# Redesigning a nanobody against an archaeal FAD-binding domain

The surface covered by this nanobody was a patch of strands and loops, mixing aromatic rings, exposed backbone and charged side chains. It belonged to the FAD-binding FR-type domain of the electron transfer subunit of a probable dihydroorotate dehydrogenase B (NAD(+)) from Methanocaldococcus jannaschii.

Target sequence: EKPVICRIKEIIEESPTVKTFVVDKDFDFKPGQFAMLWLPGVDEKPFGFSSKNSFSVARVGEFTKKMHELKEGDIIGVRGPYGTYFEP

Starting nanobody: QVQLQESGGGLVQAGGSLRLSCAASGSTSGIVQRGWYRQAPGKLRELVAAIFDDGSTNYADSVKGRFTISRDNAKNTVYLQMNSLKAEDTAVYYCNAVVRYGYDFDQYWGQGTQVTVSS

A model of the two together, with the target as the first chain:
């Protein structure tokens, strides 16, 4: 399965070390599922969904530092949702 | 902490088969994905196959119908059965685990095993 190519439409600075990335595509996720976020030419890493179209990323390593350098209009890939989920 | 150990790589002629194994040890109860990635010289690491904690699977288009991922939960081991191997399958194969910690996730990698497909 190939990543869905998404454009970042909004970046919300939640704290000095956490940003929420809002993308231009919706995903039918359930709480507890994850996606693989892909930075073209770099790597992919797993993240939980903050909403149907957003991911909250703490700056803790090289991949997440590169995520925090992104701007509105930049491209990322999203594969998922994957995994089991919490029952309502 | 999850430790991953690959085995089963080697040299094989085109059209041949290999089975890779990846044993997991450590804190394995939170694993939500086991998978195989590969990296050929001068290329980025790419997903080959994954199996998720709900039993579903995902394959790269280039290996569909030729490769099969499976697991033995009693042994904490996943396998990649590689059939109809081609020269383009030559790469270092890395096993991978994604672990859930509440709403956060981490990845773990094995050291890699070389697969070389000769004509």
């Amino acid at each position: 399965e190939k990543p869905v190519i998404c454009r970042i439409k909004e970046i919300i600075e939640e704290s000095p070390t956490v940003k929420t990335f809002v993308v231009d595509k919706d995903f039918d996720f359930k709480p507890g599922q994850f996606a693989m976020l892909w930075l073209p030419g770099v790597d992919e890493k797993p993240f939980g969904f903050s909403s149907k179209n957003s991911f909250s990323v703490a700056r803790v390593g090289e991949f997440t530092k590169k995520m925090h350098e992104l701007k509105e209009g930049d491209i990322i890939g999203v594969r998922g949702p994957y995994g089991t989920y919490f029952e309502p | 902490q999850v430790q991953l150990q690959e085995s089963g790589g080697g040299l094989v002629q085109a059209g041949g088969s290999l089975r890779l194994s990846c044993a997991a040890s450590g804190s394995t109860s939170g694993i939500v994905q086991r998978g195989w990635y590969r990296q050929a010289p001068g290329k980025l690491r790419e997903l080959v196959a994954a199996i998720f904690d709900d039993g579903s699977t995902n394959y790269a288009d280039s290996v569909k119908g030729r490769f099969t991922i499976s697991r033995d939960n009693a042994k904490n081991t996943v396998y990649l059965q590689m059939n109809s191997l081609k020269a383009e399958d030559t790469a270092v194969y890395y096993c991978n685990a994604v672990v859930r910690y509440g709403y956060d996730f981490d990845q773990y990698w094995g050291q890699g095993t070389q697969v070389t497909v000769s004509s």

Every structure and binding verdict here came from computation, not experiment. Numbering runs sequentially along each chain and follows no antibody scheme. Each mutant was built on the current lead, which at first was the starting nanobody.

## Mutant 1: Positions 100 and 107

The first mutant combined R to N at position 100 with Q to W at position 107, both in CDR3. R100 had hydrogen bonded to the backbone of target G32 and T84, while Q107 bonded to the backbone of target E44 and lay against P46.

The pair was predicted to leave the nanobody a much weaker binder, and the model could not place it reliably. Shortening one hydrogen bond donor and making the other bulky could each have done harm.

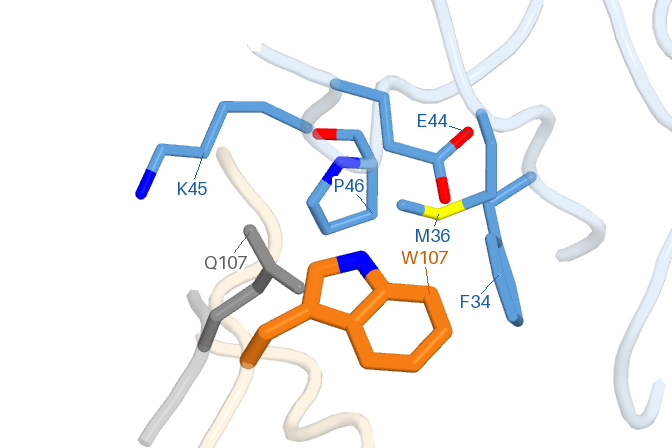
Q to W at position 107 near target F34, E44, K45 and P46, with the old side chain gray, the new one orange and target residues blue. Dashes in these pictures mark polar contacts in a single prediction; the text goes by what most predictions agree on, which may be fewer bonds.

## Mutant 2: Position 100

Next came R to Y at position 100 alone, at the arginine that bonded to the backbone of target G32 and T84.

Per the model, this probably impaired recognition severely. No dependable binding mode emerged. Arginine offers several hydrogen bond donors on a flexible arm, an arrangement that a stiff ring with one hydroxyl presumably could not imitate.

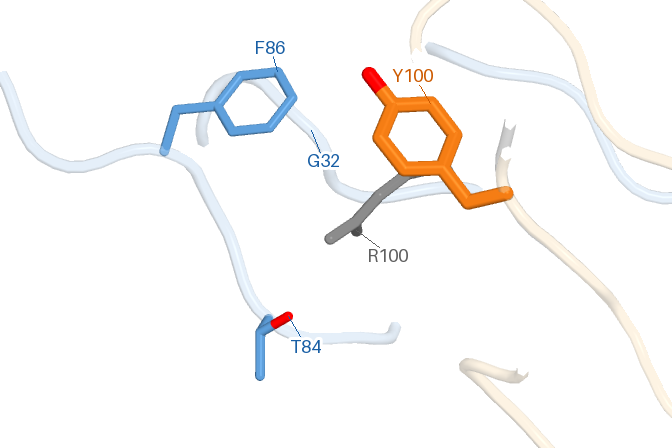
R to Y at position 100, laid onto the earlier design's pose, with target G32, T84 and F86.

## Mutant 3: Position 53

In CDR2, the replacement was D to P at position 53. The aspartate had rested against target G83 and T84, hydrogen bonding to both the backbone and side chain of T84.

The mutant's predicted binding fell short of the current lead's, and its placement was uncertain. Proline has no polar side chain to offer T84, and it may also have altered the loop's shape.

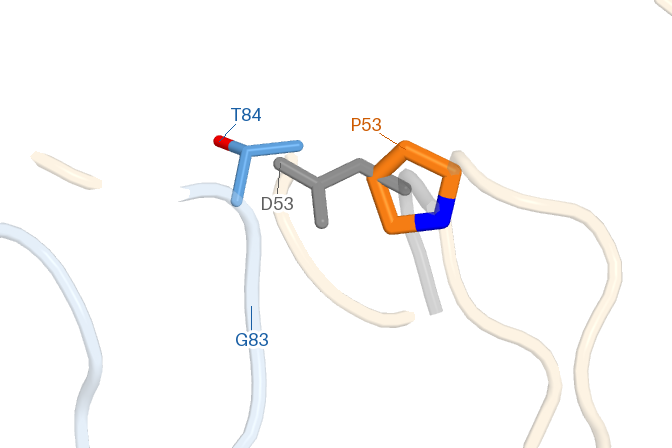
D to P at position 53, beside target G83 and T84.

## Mutant 4: Positions 52 and 106

This mutant paired F to W at position 52 in CDR2 with D to S at position 106 in CDR3. F52 had packed against target F34 and Y82, whereas D106 only grazed target P46.

In the computational screen, the pair was predicted to weaken binding greatly, with no convincing complex. Tryptophan may have been too wide for the space beside the target's rings, but losing D106 could also have mattered.

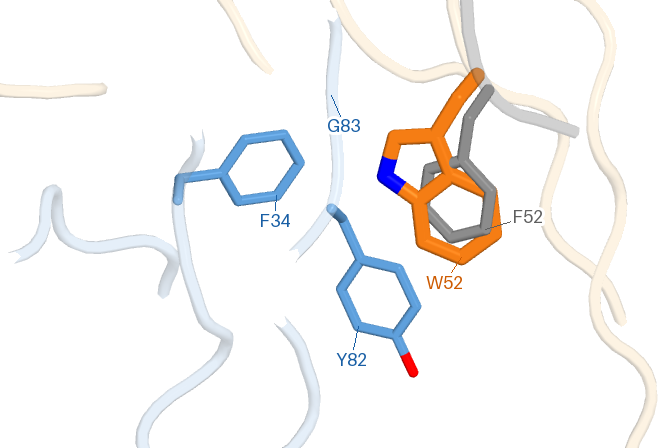
F to W at position 52, near target F34, Y82 and G83.

## Mutant 5: Positions 32 and 53

Here V to I at position 32 in CDR1 accompanied D to Q at position 53. The nanobody's V32 had touched target F34, and D53 had engaged target G83 and T84.

The mutant was expected to bind far less avidly than the current lead, and it found no settled position. Isoleucine might have crowded F34, or the longer, neutral glutamine might have missed T84. The effects could not be separated.

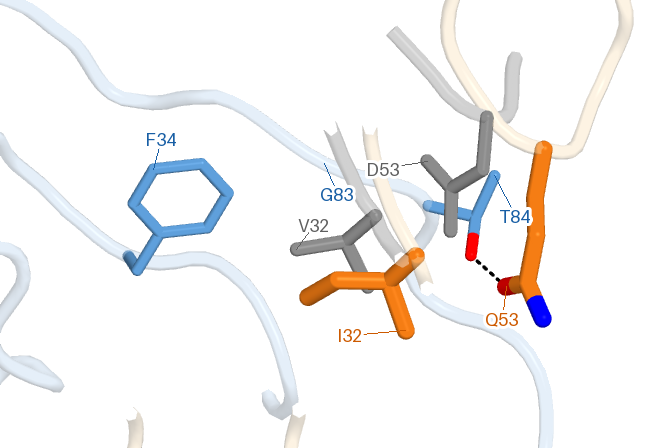
V to I at position 32 and D to Q at position 53, with target F34, G83 and T84.

## Mutant 6: Position 53

D to S at position 53 put a small hydroxyl where the carboxylate had bonded to target T84.

Swapping in serine left a much weaker predicted binder, with no trustworthy pose. Polarity alone was apparently insufficient. Together with proline and glutamine, this suggested that the site depended on aspartate's particular reach and paired oxygen acceptors.

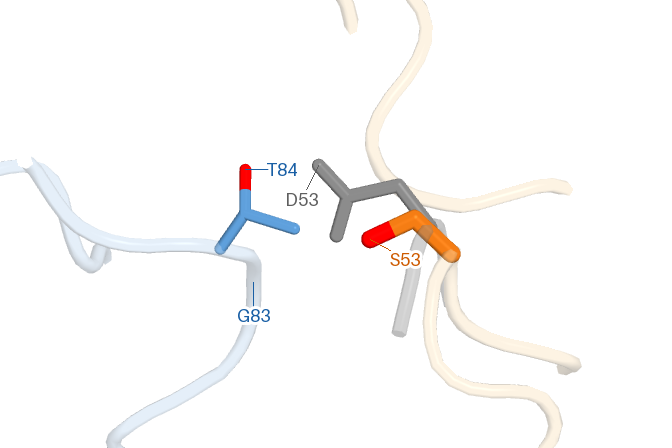
D to S at position 53, next to target G83 and T84.

## Mutant 7: Position 103

The replacement was Y to L at position 103, a CDR3 residue with no persistent target contact.

According to the model, leucine probably impaired recognition, and the complex became uncertain. The contacts did not explain this, although the tyrosine may have helped to shape CDR3.

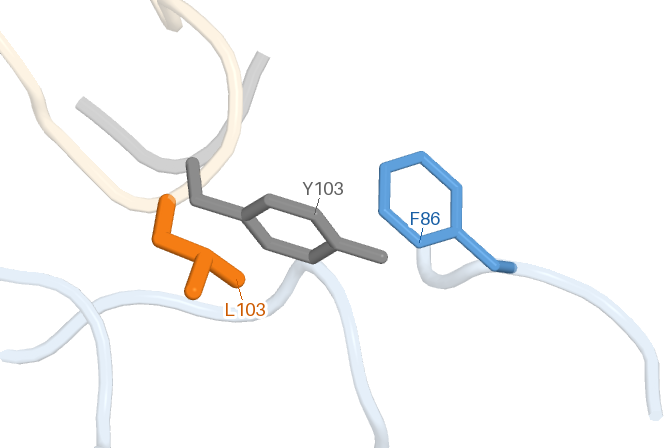
Y to L at position 103, laid onto the earlier design's pose, with target F86.

## Mutant 8: Positions 32 and 100

V to I at position 32 was combined with R to S at position 100. The valine had contacted target F34, and the arginine had reached the backbone of target G32 and T84.

Computed binding lagged far behind the current lead's, with no reliable docking. Serine was probably too short to replace arginine's bonds. Isoleucine had again arrived with another replacement, so its own effect stayed unknown.

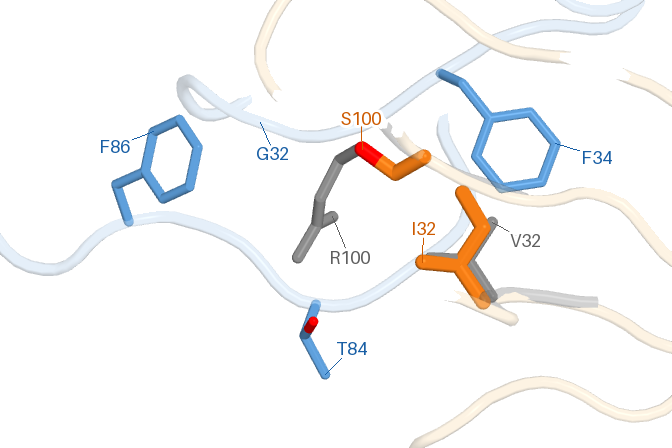
V to I at position 32 and R to S at position 100, laid onto the earlier design's pose, with target G32, F34, T84 and F86.

## Mutant 9: Position 105

F to D at position 105 replaced the CDR3 ring that had nestled against target F34, P46 and F47.

The screen predicted a large loss of binding and produced no credible arrangement of the chains. Aspartate probably gave up the hydrophobic packing while bringing a charge to a surface poorly suited to it.

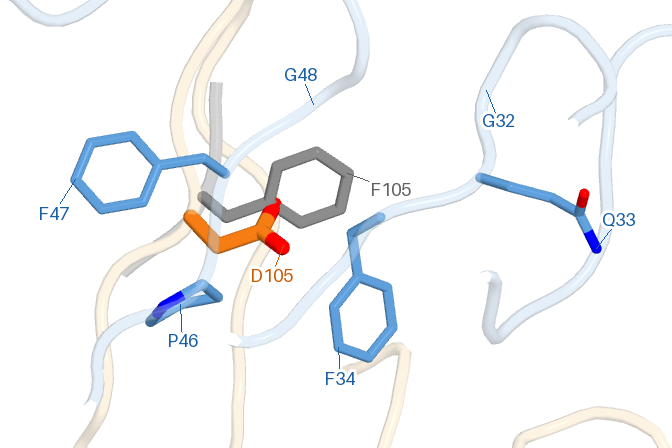
F to D at position 105, laid onto the earlier design's pose, near target F34, P46 and F47.

## Mutant 10: Position 59

In CDR2, Y to R at position 59 changed a residue whose backbone had hydrogen bonded to the backbone of target E1.

The mutant was predicted to bind about as well as the current lead, and it was not carried forward. R59 only brushed E1, which suggested that neither the tyrosine ring nor that backbone bond was essential.

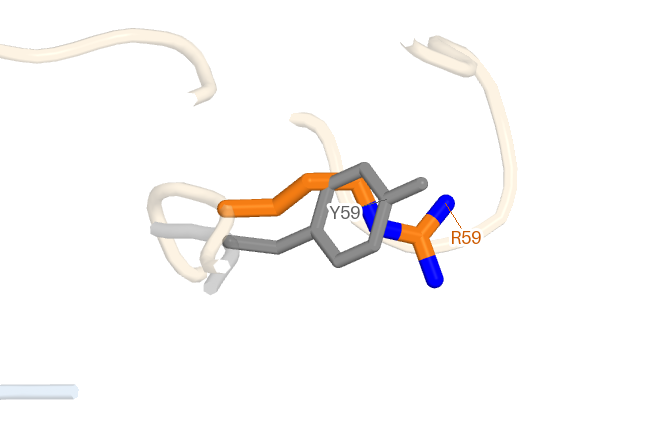
Y to R at position 59, with no target residue close enough to be drawn.

## Mutant 11: Positions 101 and 107

This mutant joined Y to R at position 101 with Q to D at position 107. Y101 had made no lasting target contact, while Q107 had bonded to the backbone of target E44 and touched P46.

Swapping in the pair gave a much stronger predicted binder, and both replacements entered the current lead. D107 formed a salt bridge with target K45 and still touched P46, while R101 had no steady partner. Elsewhere, the nanobody's R100 gained packing against target F86, and its R45 came near the like charge of target K45.

The salt bridge was a plausible source of the gain, but neither replacement was tried alone.

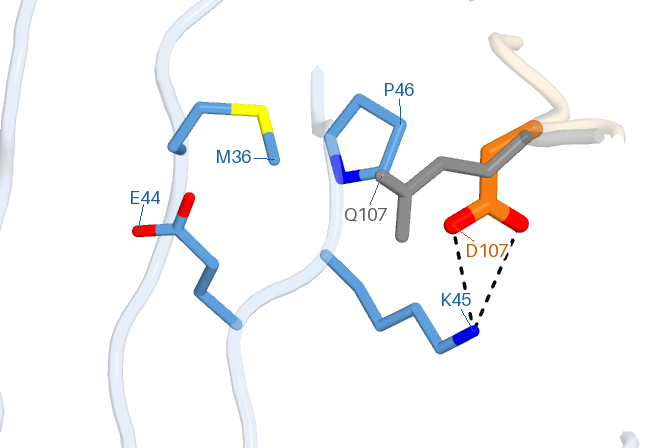
Q to D at position 107, with target M36, E44, K45 and P46.

## Mutant 12: Positions 53 and 105

D to G at position 53 came with F to Y at position 105. D53 had held target G83 and T84, and F105 now lay against target F34, P46, F47 and G48.

Per the model, the pair probably damaged recognition badly, leaving no well-defined complex. Removing the aspartate could have been enough, given the earlier results there, so the cost of tyrosine's added hydroxyl remained unclear.

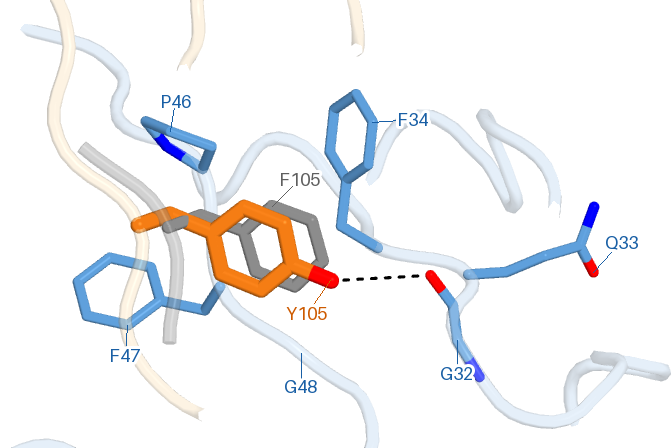
F to Y at position 105, near target F34, P46, F47 and G48.

## Mutant 13: Positions 100 and 105

R to K at position 100 was paired with F to P at position 105. R100 had contacted target G32, T84 and F86, and F105 had covered the patch around target F34 and P46.

The mutant's modelled binding greatly underperformed the current lead's, and the nanobody adopted a different pose. K100 formed a salt bridge with target E44 but sat near the positive R79, while P105 touched target F34, M36 and Y82. Changing both anchors had probably undone the original fit, and the new contacts did not compensate.

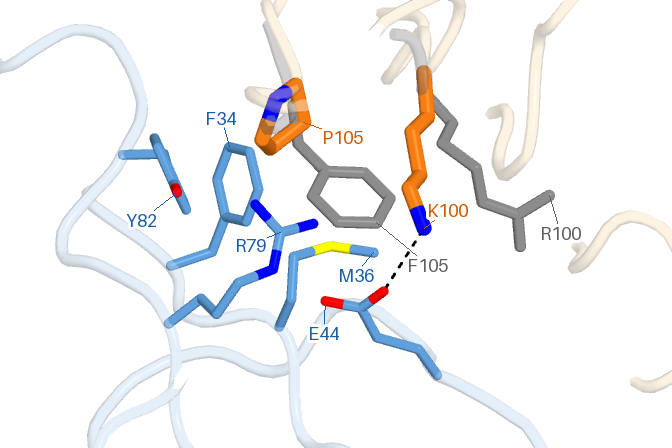
R to K at position 100 and F to P at position 105, with the old binder laid onto the new pose, near target F34, M36, E44, R79 and Y82.

## Mutant 14: Position 107

D to L at position 107 put a hydrocarbon side chain where aspartate had paired with target K45 and touched P46.

In the screen, leucine was predicted to weaken binding sharply, and the nanobody's position was unresolved. Leucine could neither balance the lysine's charge nor form side-chain hydrogen bonds, which probably explained the loss.

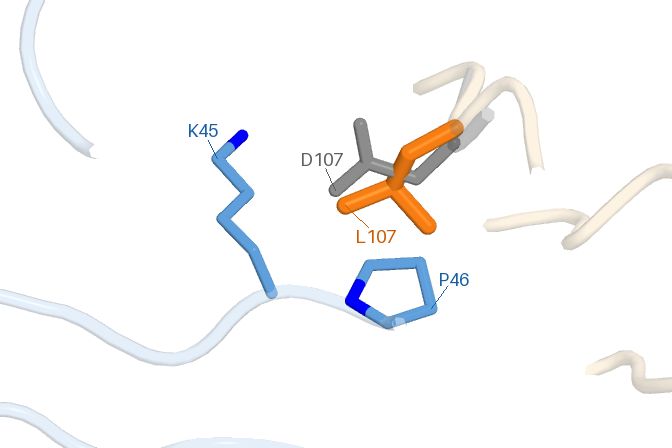
D to L at position 107, laid onto the earlier design's pose, beside target K45 and P46.

## Mutant 15: Position 107

D to N at position 107 exchanged the acid that had contacted target K45 and P46 for its amide.

This mutant was expected to bind much less avidly than the current lead, and it lacked a reliable pose. Asparagine nearly matches aspartate in shape, so the charge appeared to matter in this lead. The starting design had managed with neutral glutamine, perhaps because that longer side chain reached the backbone of target E44.

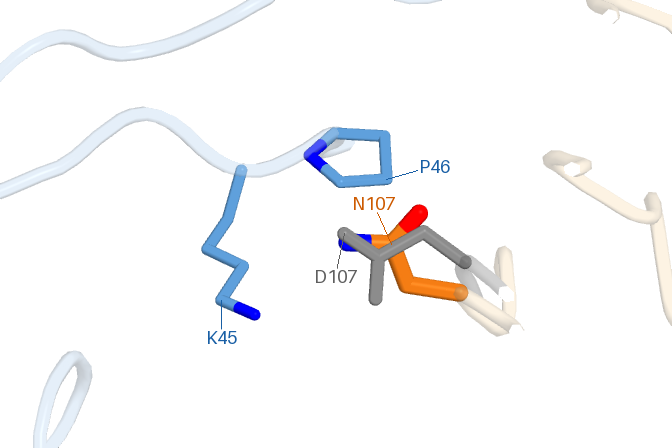
D to N at position 107, beside target K45 and P46.

## Mutant 16: Position 105

F to I at position 105 placed a branched hydrocarbon where the ring had met target F34, P46, F47 and G48.

Swapping in isoleucine made a far weaker predicted binder that the model could not dock with confidence. Hydrophobicity alone was apparently not enough, and the patch seemed to need phenylalanine's broad, flat face.

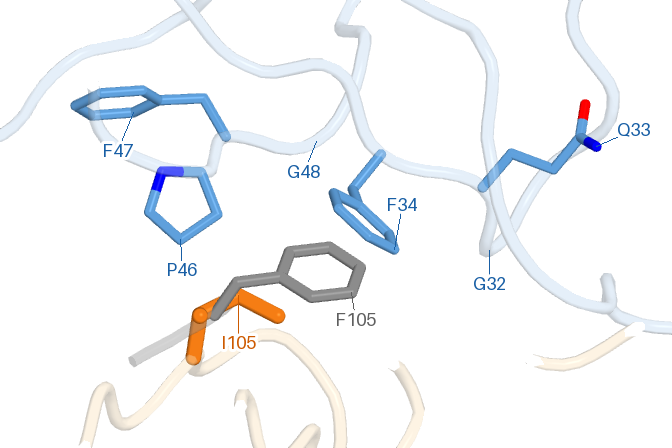
F to I at position 105, laid onto the earlier design's pose, near target F34, P46, F47 and G48.

## Mutant 17: Position 52

F to Y at position 52 added a hydroxyl to the ring that had packed against target F34 and Y82.

Per the model, tyrosine probably enhanced recognition, and this mutant became the current lead. Y52 kept the same partners and showed no new hydrogen bond, so the contacts did not explain the gain. Retaining the six-membered ring presumably preserved the fit.

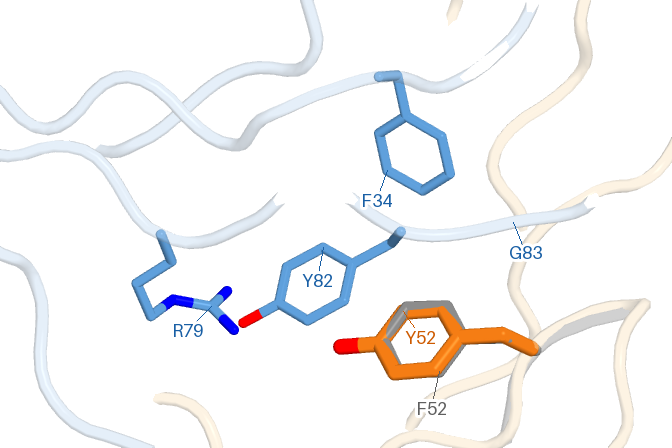
F to Y at position 52, with target F34, R79, Y82 and G83.

## Mutant 18: Position 58

N to Y at position 58 changed a CDR2 residue that had touched target E1 and hydrogen bonded to both its backbone and target Y82.

Predicted binding fell far below the current lead's. Y58 kept the contacts with E1 but lost the bond to Y82. That bond, or the compact size of asparagine, was probably important.

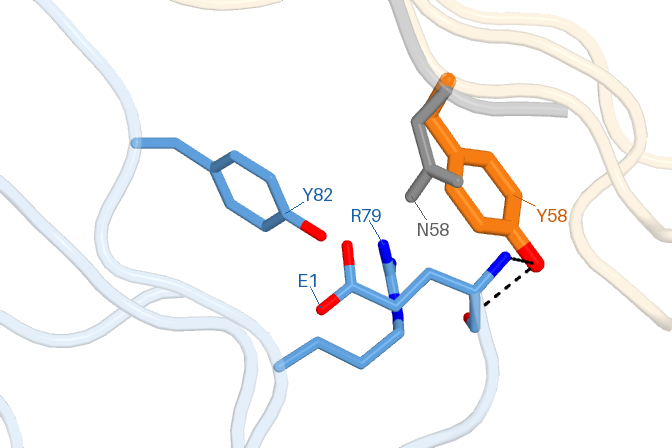
N to Y at position 58, with target E1, R79 and Y82.

## Mutant 19: Position 52

Y to T at position 52 put a small hydroxyl-bearing residue in place of the ring against target F34 and Y82.

The screen predicted much weaker binding and gave no dependable complex. Threonine probably could not span those aromatic partners, suggesting that a hydroxyl was no substitute for the ring.

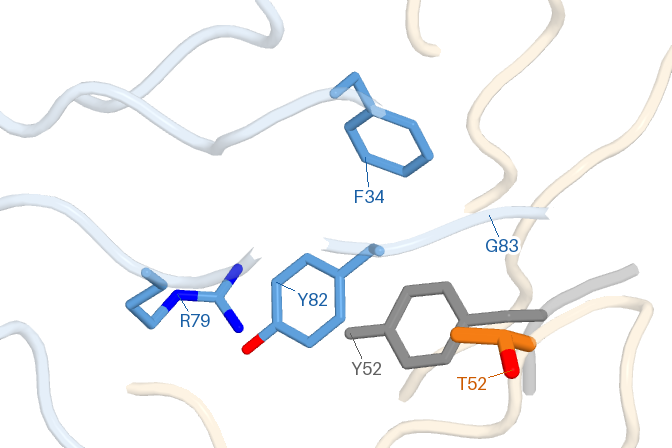
Y to T at position 52, near target F34, R79, Y82 and G83.

## What this target wanted from a binder

The best design was mutant 17, carrying F to Y at position 52, Y to R at position 101 and Q to D at position 107. It had a confidently modelled interface and was predicted to bind far better than the starting nanobody.

Final nanobody: QVQLQESGGGLVQAGGSLRLSCAASGSTSGIVQRGWYRQAPGKLRELVAAIYDDGSTNYADSVKGRFTISRDNAKNTVYLQMNSLKAEDTAVYYCNAVVRRGYDFDDYWGQGTQVTVSS

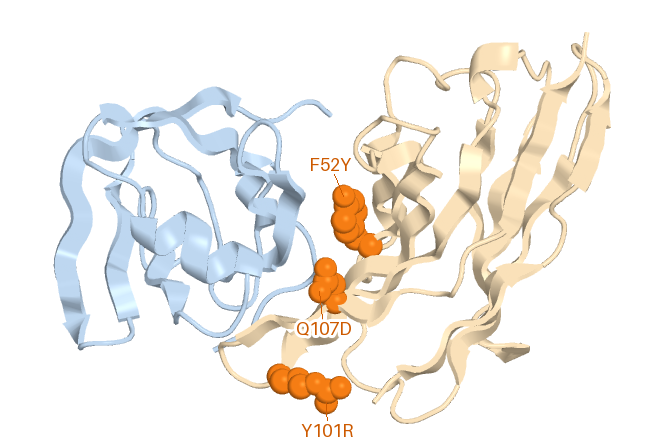
The whole final complex, with the target pale blue, the nanobody pale orange and the side chains that differ from the start as orange spheres.

The predictions favored aromatic rings around target F34: phenylalanine at nanobody position 105 and tyrosine, ahead of phenylalanine, at 52. The nanobody's V32 and V98 completed that packing, while framework Y37 and L44 met target E44 and G41, though none of these was tested alone.

Around that core, the predictions favored specific polar side chains: D53 for target T84, N58 for target E1 and Y82, R100 for the backbone of target G32 and T84, and D107 for target K45. Position 59 tolerated arginine, while Y103 seemed worth keeping despite its lack of steady contact.

They argued against removing the rings at 52 or 105, neutralizing D107, putting a bulky ring at 58, or replacing D53 or R100. Even similar side chains were risky, since this surface appeared to select for length and shape as well as chemistry.